# Mutating an antibody Fv against CLH_1126

The starting design was an antibody Fv that found no well-defined position on its target, the UPF0297 protein CLH_1126 from Clostridium botulinum. All structures here were computed, and every effect on binding is a prediction drawn from them, not a measurement.

Target sequence: MSKNIEHTMQFDLNKTKEALTKAILTEVYDSLQQKGYNPINQLVGYLISGDPTYITNYNGARALVRKLERDEILEEVIKSYLEIK

Starting design: VH: QITLKESGPTLVKPTQTLTLTCTVSGFSLTEYGVHWIRQPPGKALEWLGVIYSDDDKDYNAAFMSRLTITKDNSKNQVVLTMNNMDPVDTATYYCARFDDSALADDYWGQGTLVTVSS VL: DIQMTQSPSSLSASVGDRVTITCKASQDIYNVLAWYQQKPGKAPKLLIYDASKLHTGVPDRFSGSGYGTDFTFTISSLQPEDIATYFCQQVFRDPFTFGQGTKLEIK

A model of the two together, with the target as the first chain:
């Protein structure tokens, strides 16, 4: 039982990175929008500059986005856009 | 050594304003946020709010009408102000360092019990 | 608000036993969960963050696992100094809510 659980969790780690990245970007997008920002502009500003103040603290969004490395975010976005799996 | 210490009154009358000061040492308030958390006797911990390293704030919606968090980076102090205290606000109040890379409260103060009664 | 439900509420075990505590979130919190130890009369101490990563200086007999809504905290071999109440906390969405705690006692 525990060996099968560990194997399943290793396989799920790649899926969980993709899912976590999407979930975090979605929460950040929604928080920025609720605060009246253009969410795409703010996310792009963050990704280019590394300055987390582009991201609102509202609803914990700034801390949440910093959970991901910017290169990891870019990787997932590029894969998604190019439809690479 | 990283430390946080809560200070302020231990007895407050209903309707009065509570002011608690968290004095920190061993880290900079310009680098870490500070959470305020309380624990009513025999109940779960309750997150009250946070002040971030850049002075931005966020409050638990249940308390935000009567809660203010401020800080003075040069004095290593974070201040909690809570208006209109009620006996249900009796709790041990903690300040804790928030590590935003871990998304966790990695160091806590000893806590101070605040009793609200007439 | 995201509710965090811990079980059991209390637990008795012998030194050397494997101890398991669970925490369930009312909504998906992915892996954004911390575990704390609170000994009697002391402040909570961070043990685990990101559901499974040990905080600096924490013995490796402590571990955590889980993703989504169901999380497990394990002590592989209970020691006398592990008498405490253990709490989970979600840190995905404010308010950052805690489980109600699990009081661990030694038989």
């Amino acid at each position: 039982m525990s060996k099968n659980i560990e194997h399943t969790m290793q396989f799920d780690l790649n899926k969980t990175k993709e899912a976590l990245t999407k979930a975090i970007l979605t929460e950040v997008y929604d928080s920025l929008q609720q605060k009246g920002y253009n969410p795409i502009n703010q996310l792009v500003g963050y990704l280019i500059s590394g300055d987390p103040t582009y991201i609102t603290n509202y609803n914990g969004a700034r801390a949440l986005v910093r959970k991901l490395e910017r290169d990891e975010i870019l990787e997932e976005v590029i894969k998604s856009y190019l439809e690479i799996k | 050594q990283i430390t946080l210490k809560e200070s302020g009154p231990t007895l407050v009358k209903p309707t009065q304003t509570l002011t608690l000061t968290c004095t920190v040492s061993g880290f900079s308030l310009t680098e870490y946020g500070v959470h305020w958390i309380r624990q009513p006797p025999g109940k779960a911990l309750e997150w009250l709010g946070v002040i971030y390293s850049d002075d931005d704030k966020d409050y638990n919606a249940a308390f935000m009408s009567r809660l203010t968090i401020t800080k003075d980076n040069s004095k290593n102090q974070v201040v909690l102000t809570m208006n209109n205290m009620d006996p249900v606000d009796t709790a041990t109040y903690y300040c804790a360092r928030f590590d935003d890379s871990a998304l966790a409260d990695d160091y806590w103060g000893q806590g101070t019990l605040v009793t609200v009664s007439s | 608000d995201i509710q965090m439900t811990q079980s059991p509420s209390s637990l008795s075990a012998s030194v050397g036993d494997r101890v398991t505590i669970t925490c369930k979130a009312s909504q998906d919190i992915y892996n954004v969960l911390a575990w704390y130890q609170q000994k009697p009369g002391k402040a909570p101490k961070l043990l685990i963050y990101d559901a499974s990563k040990l905080h600096t200086g924490v013995p490796d007999r402590f571990s955590g696992s889980g993703y989504g809504t169901d999380f497990t905290f394990t002590i592989s071999s209970l020691q006398p100094e592990d008498i405490a109440t253990y709490f989970c906390q979600q840190v995905f969405r404010d308010p950052f809510t805690f489980g109600q705690g699990t009081k661990l006692e030694i038989k």

The prefixes H: and L: mark the binder's heavy and light chains, and unprefixed residues belong to the target. Numbering runs sequentially along each chain.

## 1. L:F92->I

This mutation replaced a CDR-L3 aromatic ring, whose partners were uncertain, with a branched aliphatic side chain. It was predicted to be neutral and was not kept. The Fv's placement remained unresolved.

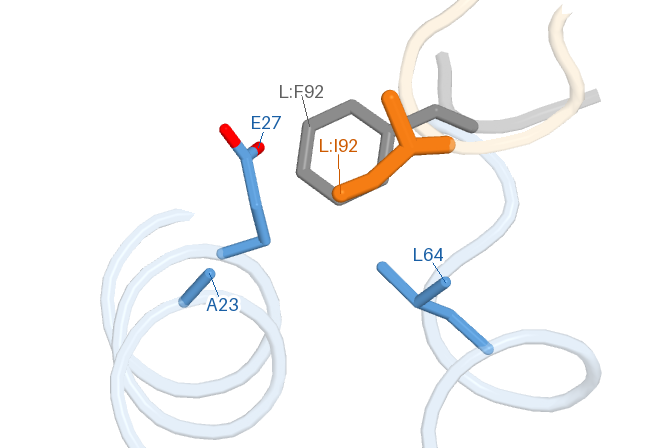
L:F92->I near target A23, E27 and L64, with the old side chain gray, the new one orange and target residues blue. These views use one predicted model apiece and draw its polar contacts as dashes; the text follows the consensus of the predictions, so the two can differ.

## 2. H:D58->H

Histidine replaced a CDR-H2 aspartate that had no assignable contacts. Predicted binding was weaker, and the model was too uncertain to show why.

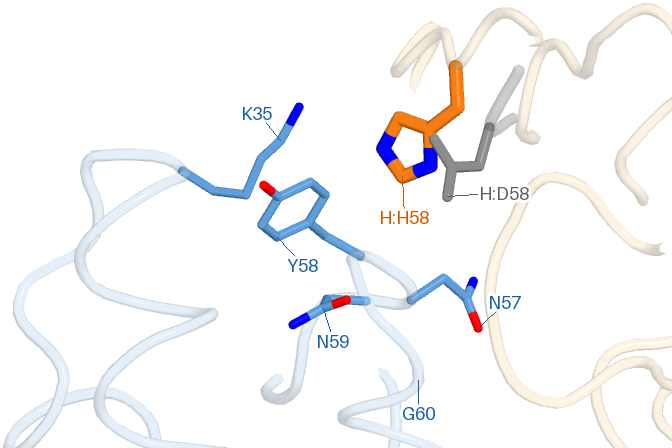
H:D58->H with target K35 and N57 to G60.

## 3. H:D100->E

This CDR-H3 acid, also without known partners, was lengthened by one methylene. Predicted affinity decreased. The charge was unchanged, but no reliable geometry emerged to explain why length mattered.

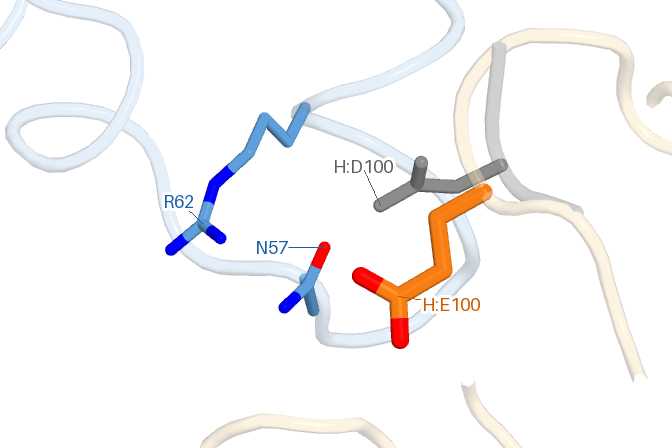
H:D100->E near target N57 and R62, with the old binder superimposed on the new pose.

## 4. L:V32->I + L:R93->P

A CDR-L1 valine was enlarged and a CDR-L3 arginine became proline, neither having had defined contacts. The modelled interaction got weaker. Proline restricts a loop's backbone, but with the complex still unsettled, neither mutation could be blamed alone.

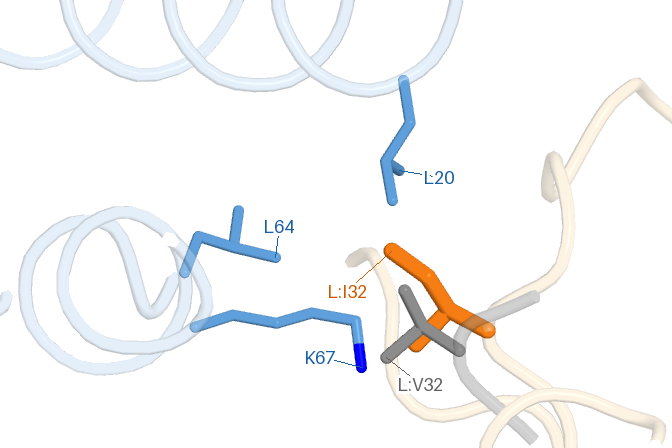
L:V32->I with target L20, L64 and K67.

## 5. L:V32->W

The same valine was exchanged for a much larger indole. This was predicted to be deleterious. The site may have had little room, although the uncertain placement could not confirm that.

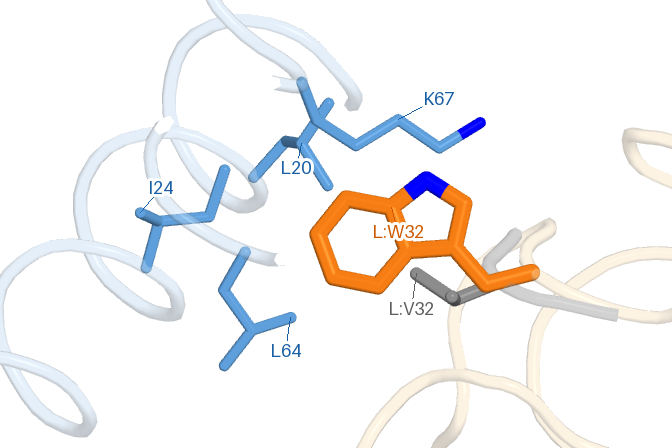
L:V32->W with target L20, I24, L64 and K67.

## 6. H:D56->Y + H:D100->Y + L:F92->W + L:D94->N

Three acids were removed and one ring enlarged, all at positions without established partners. Predicted binding was about the same, so the starting design stayed.

Contacts could now be read, however. H:Y56 lay against target N57 and hydrogen-bonded to its backbone, H:Y100 met R66, and L:W92 covered A23, I24, E27 and L64. L:N94 made no lasting contact. Why these contacts brought no gain was unclear.

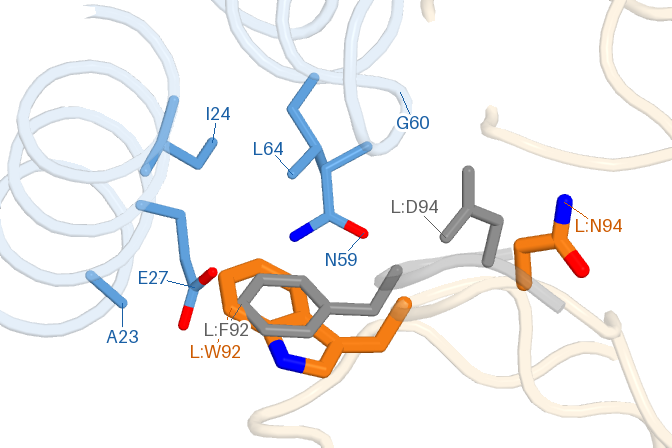
L:F92->W + L:D94->N with target A23, I24, E27, N59, G60 and L64.

## 7. L:D94->Q

A CDR-L3 aspartate with no defined partner became a longer, neutral amide. Predicted binding was far stronger, and this variant became the best design so far.

The Fv now had a defined position, with L:Q94 against target loop residue N59. Losing the charge may have eased burial beside that loop. Asparagine had also removed it in variant 6 without a gain, so glutamine's reach may have mattered too, though three other mutations clouded that comparison.

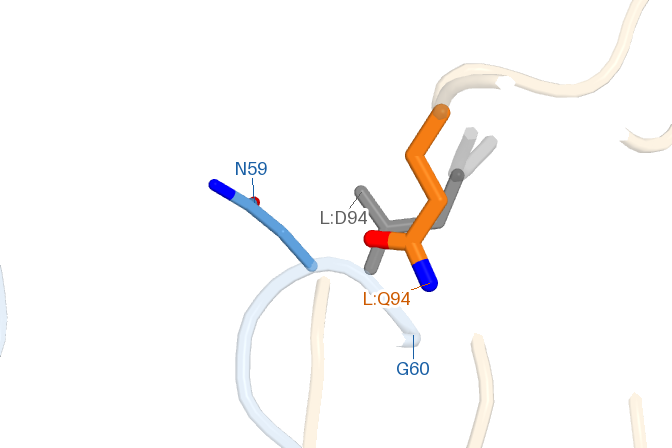
L:D94->Q beside target N59 and G60.

## 8. H:Y52->W

In CDR-H2, H:Y52 had rested on target N57 and hydrogen-bonded to the backbone of N57 and G60. Tryptophan left predicted affinity essentially unchanged and was not adopted. It lay against both residues without those bonds, while H:L103 gained contact with target L64. Added packing plausibly offset the polar losses.

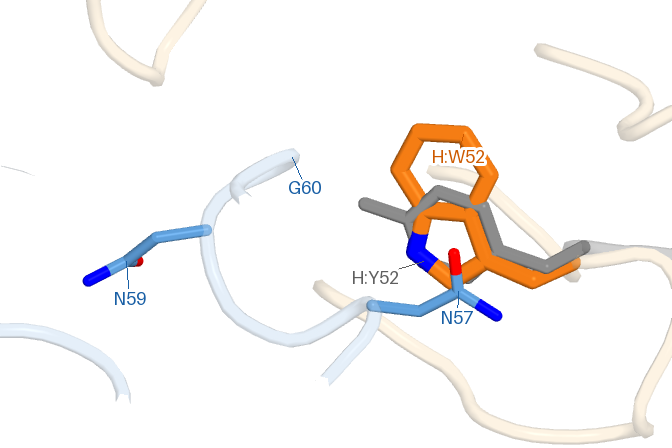
H:Y52->W beside target N57, N59 and G60.

## 9. H:G33->D + H:D100->E + L:Y30->T + L:N31->D

H:G33 had no stable contact, while H:D100 touched target A63 and formed a salt bridge with R66. In CDR-L1, L:Y30 covered target A19, L20 and A23, and L:N31 hydrogen-bonded to K67. The modelled interaction got stronger, and all four mutations were carried forward.

H:D33 still had no steady partner, H:E100 kept the aspartate's contacts, and L:T30 touched only target L20. L:D31 now made a salt bridge with K67. Nearby, L:R93 gained packing against target E27, and framework residue L:Y67 moved its hydrogen bond from the backbone of T16 to that of L20. Extra negative charge may have suited this basic helix of the target, but no single mutation could take the credit.

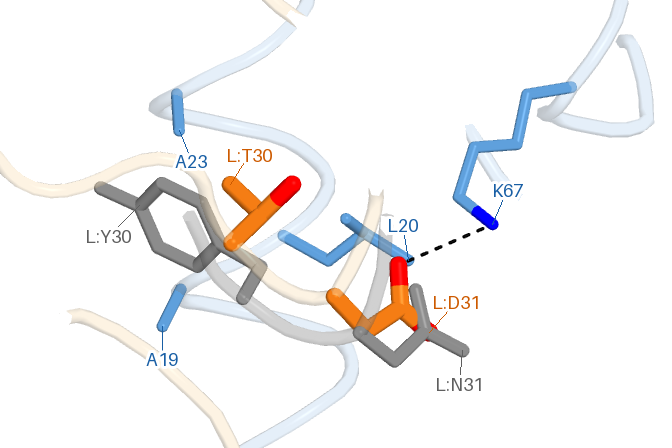
L:Y30->T + L:N31->D with target A19, L20, A23 and K67.

## 10. L:V91->L + L:F96->Y

Neither CDR-L3 residue had consistently reached the target. With both enlarged, predicted affinity increased slightly, making this the best design so far. L:L91 grazed target L64, and L:Y96 brushed N59 and G60. The pair perhaps filled a little space at the interface.

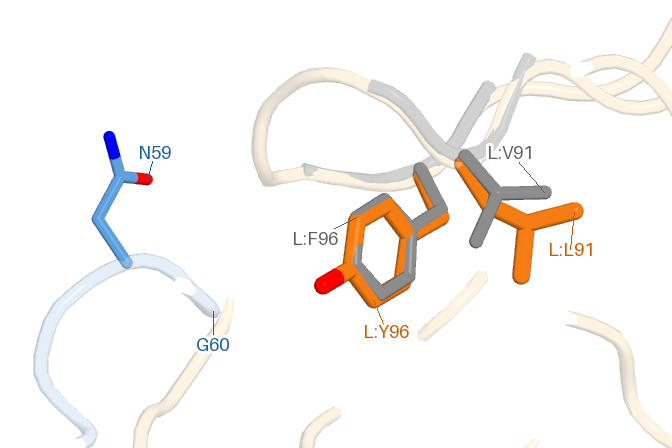
L:V91->L + L:F96->Y with target N59 and G60.

## 11. L:D31->N + L:R93->K

L:D31 had formed a salt bridge with target K67, and L:R93 had both paired with and leaned on E27. The double mutation was predicted to be neutral and was set aside.

L:N31 hydrogen-bonded to K67, L:K93 only packed against E27, and L:F92 lost its E27 contact. Both salt bridges thus seemed dispensable here, which cautioned against crediting L:D31 alone for variant 9.

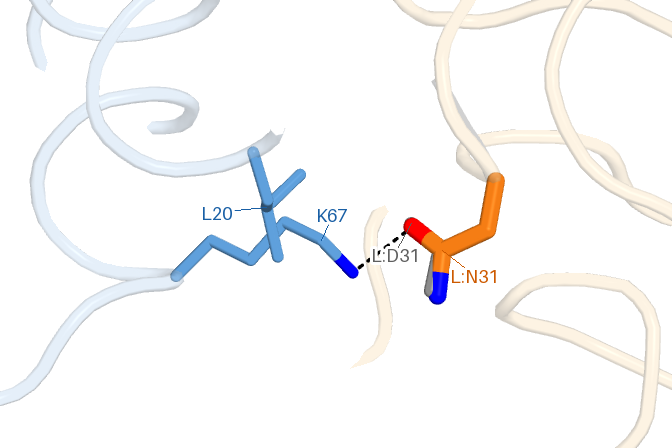
L:D31->N near target L20 and K67.

## 12. H:D58->S + L:T30->W + L:V32->Y + L:F92->K

H:D58 had touched target Y58 and hydrogen-bonded to the N59 backbone. L:T30 met target L20, L:V32 met K67, and L:F92 covered A23, E27 and L64. Predicted binding was far weaker.

The Fv shifted. L:W30 took over target A23 and L64, and L:K92 paired with E27. H:S58 only skimmed target Y58, as L:Y32 did L64 and K67. New links formed to target D30, K35 and N59, but CDR-H2 lost hydrogen bonds to N57 and G60. Extra bulk in CDR-L1 and a charge in place of the ring probably disturbed the fit together.

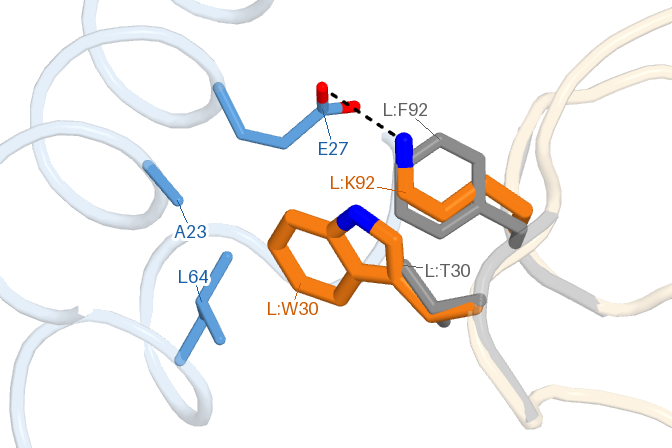
L:T30->W + L:F92->K with target A23, E27 and L64, the old binder overlaid on the new pose.

## 13. L:T30->Y

The original tyrosine replaced a threonine that touched only target L20. The modelled interaction hardly changed, and threonine stayed. The ring reached L20 and A23, but L:R93 lost its packing against E27 and the L:Y67 hydrogen bond returned to T16. These changes may have cancelled out.

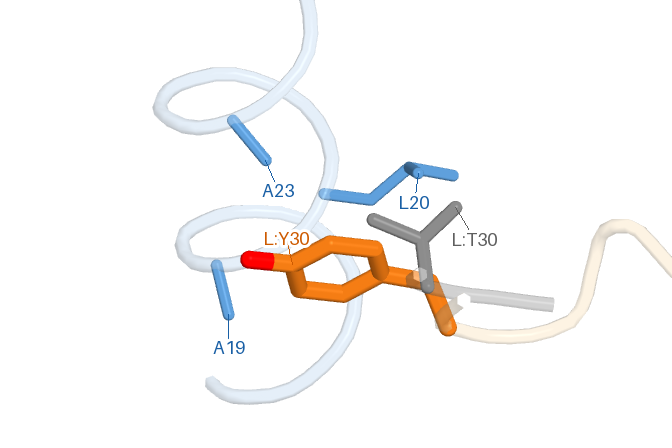
L:T30->Y beside target A19, L20 and A23.

## 14. H:D54->Y + H:D58->A + H:L103->A + L:D50->Y

H:D54 had hydrogen-bonded to target N57 and paired with R62, while H:D58 held Y58 and N59. H:L103 lay on target A63 and K67, and L:D50 in CDR-L2 formed a salt bridge with K67. Predicted affinity decreased sharply.

Neither alanine held a contact. H:Y54 packed against and hydrogen-bonded to R62, and L:Y50 rested on K67, but both salt bridges were gone. H:Y52 also lost its bond to target G60, although CDR-L3 gained contacts with that loop. The accumulated losses likely explained the drop.

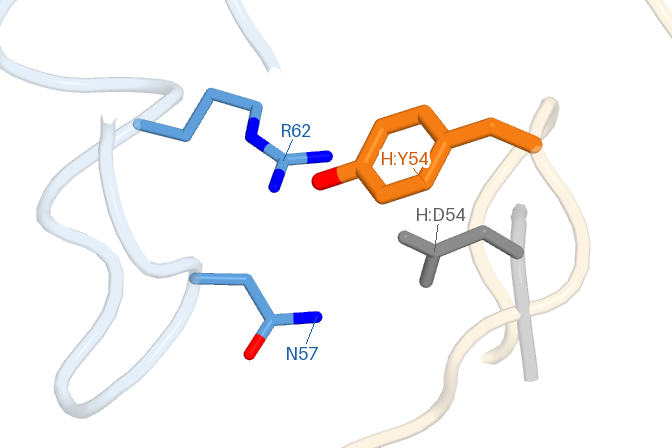
H:D54->Y beside target N57 and R62.

## 15. H:L103->I

The CDR-H3 leucine lying on target A63 and K67 was swapped for its isomer. This was predicted to be neutral, and leucine was retained. Isoleucine added contact with target L64, while H:D54 lost its R62 salt bridge and H:D56 released N57. A local gain apparently balanced losses in CDR-H2.

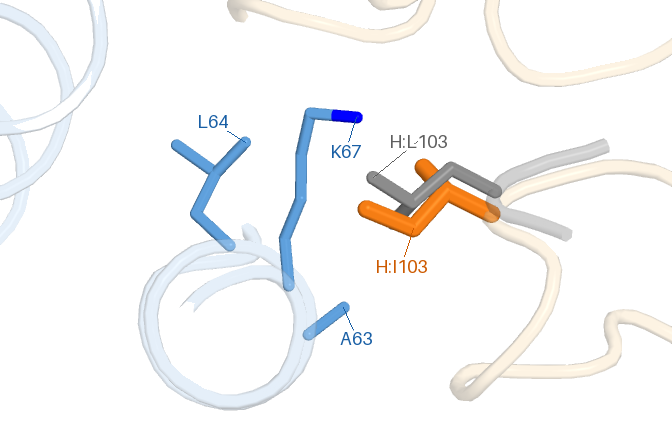
H:L103->I with target A63, L64 and K67.

## 16. H:Y52->L + H:E100->L + L:V32->Y + L:R93->Q

H:Y52 had bonded to the target backbone at N57 and G60, H:E100 and L:R93 had paired with R66 and E27 respectively, and L:V32 had touched K67. The modelled interaction got much weaker, and the Fv no longer had a reliable position. Removing several polar anchors while enlarging L:V32 was probably more than the interface could absorb.

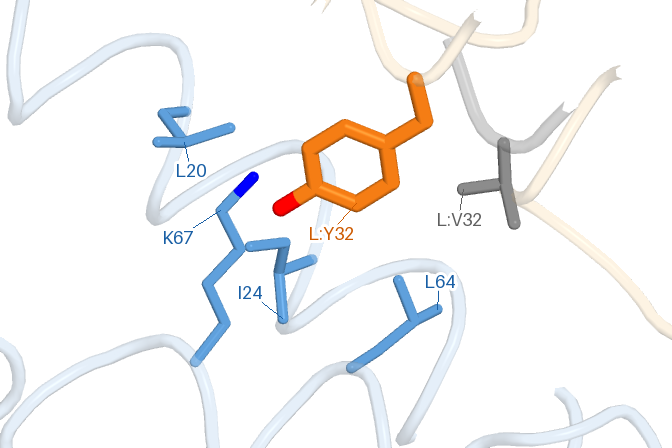
L:V32->Y with target L20, I24, L64 and K67.

## 17. L:R93->K

The arginine paired with target E27 became lysine, this time on its own. Predicted binding stayed level, and arginine remained. Lysine preserved both the packing and the salt bridge, suggesting that either cation could serve.

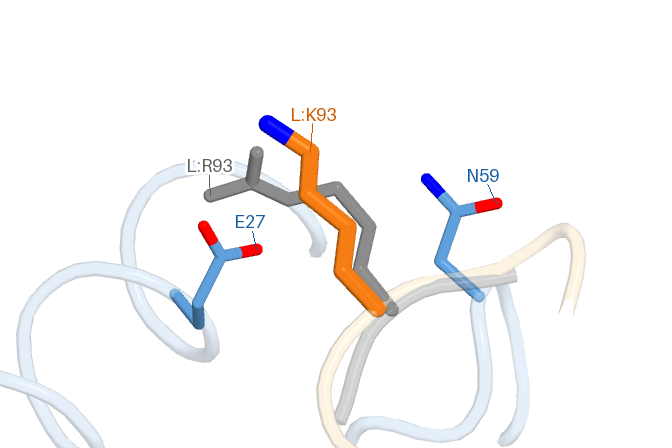
L:R93->K near target E27 and N59.

## 18. H:Y52->W + L:F92->I

H:Y52 had held the target loop backbone, and L:F92 had spanned A23, E27 and L64. Together the mutations were predicted to be deleterious.

H:W52 touched target N57, G60 and A63 without hydrogen bonds, L:I92 reached only L64, and L:R93 lost its packing against E27. Each mutation had been neutral alone in an earlier background, but L:F92->I was tried before the Fv had settled. Losing that ring was therefore the likelier cause, though unproven.

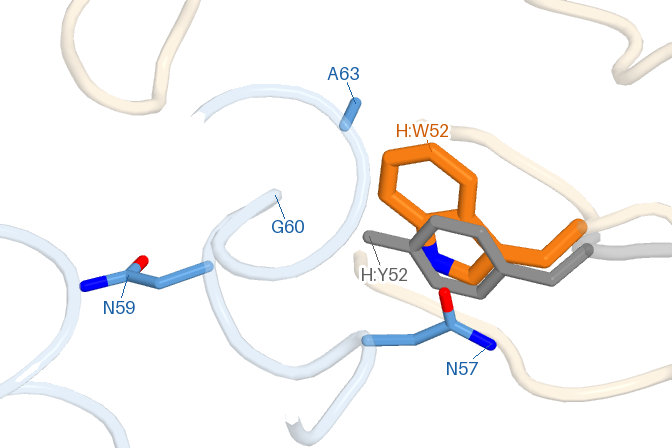
H:Y52->W with target N57, N59, G60 and A63.

## 19. L:D50->W

Tryptophan replaced one of the two aspartates paired with target K67. Predicted affinity was about the same, and the mutation was not kept. The indole lay against K67, while H:D56 lost its hydrogen bond to N57. Packing along the lysine may have compensated, with L:D31 still supplying a countercharge.

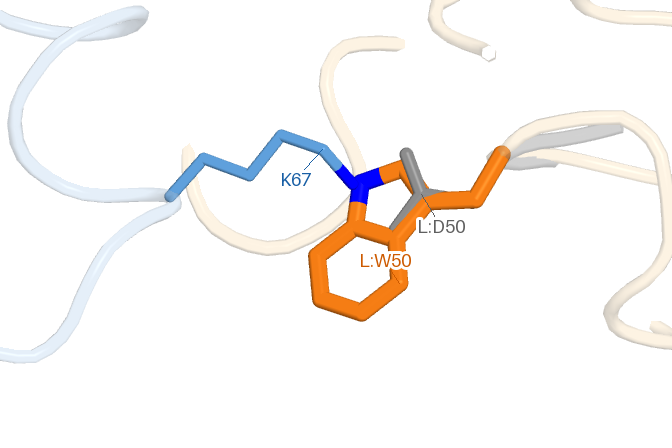
L:D50->W beside target K67.

## The final design and what the target favors

Variant 10 was the best overall, with far stronger predicted binding than the start and a confidently modelled interface. It carried H:G33->D + H:D100->E + L:Y30->T + L:N31->D + L:V91->L + L:D94->Q + L:F96->Y.

Final design: VH: QITLKESGPTLVKPTQTLTLTCTVSGFSLTEYDVHWIRQPPGKALEWLGVIYSDDDKDYNAAFMSRLTITKDNSKNQVVLTMNNMDPVDTATYYCARFDESALADDYWGQGTLVTVSS VL: DIQMTQSPSSLSASVGDRVTITCKASQDITDVLAWYQQKPGKAPKLLIYDASKLHTGVPDRFSGSGYGTDFTFTISSLQPEDIATYFCQQLFRQPYTFGQGTKLEIK

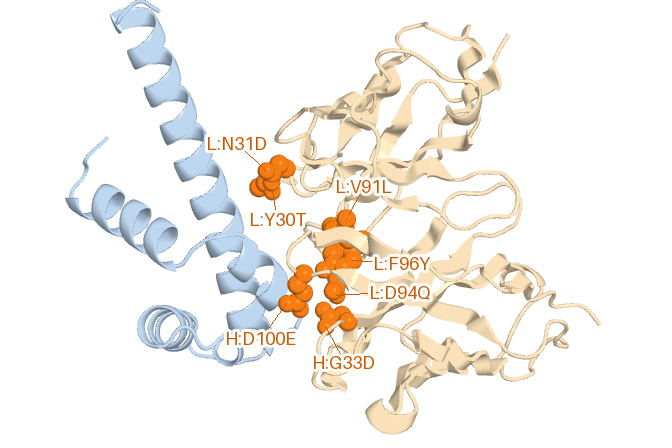
The whole final complex, with the target pale blue, the binder pale orange and side chains that differ from the start as orange spheres.

The predictions favored a polar grip on the target loop from N57 to G60. Glutamine at L:94, against N59, gave the only gain traced to a single mutation. H:Y52, H:D54, H:D56 and H:D58 supplied hydrogen bonds to the same loop, although tryptophan was tolerated at H:52 as a lone change.

Along the adjoining basic helix, the favored design placed acids opposite the target's cations: H:D54 at R62, H:E100 at R66, and L:D31 and L:D50 at K67. Either K67 partner could be replaced while the other remained. The aliphatic side chains of H:L103 and L:V32 packed alongside. The target helix bearing L20, A23 and E27 was met by framework L:Y67, an aromatic ring at L:92 and arginine or lysine at L:93, with threonine or tyrosine acceptable at L:30.

The predictions argued against enlarging L:V32, since every variant that did so fared worse, though only tryptophan was tested alone. On evidence from combined mutations, they also disfavored removing the L:92 ring from the settled interface or stripping polar anchors from the target's loop and basic helix at once.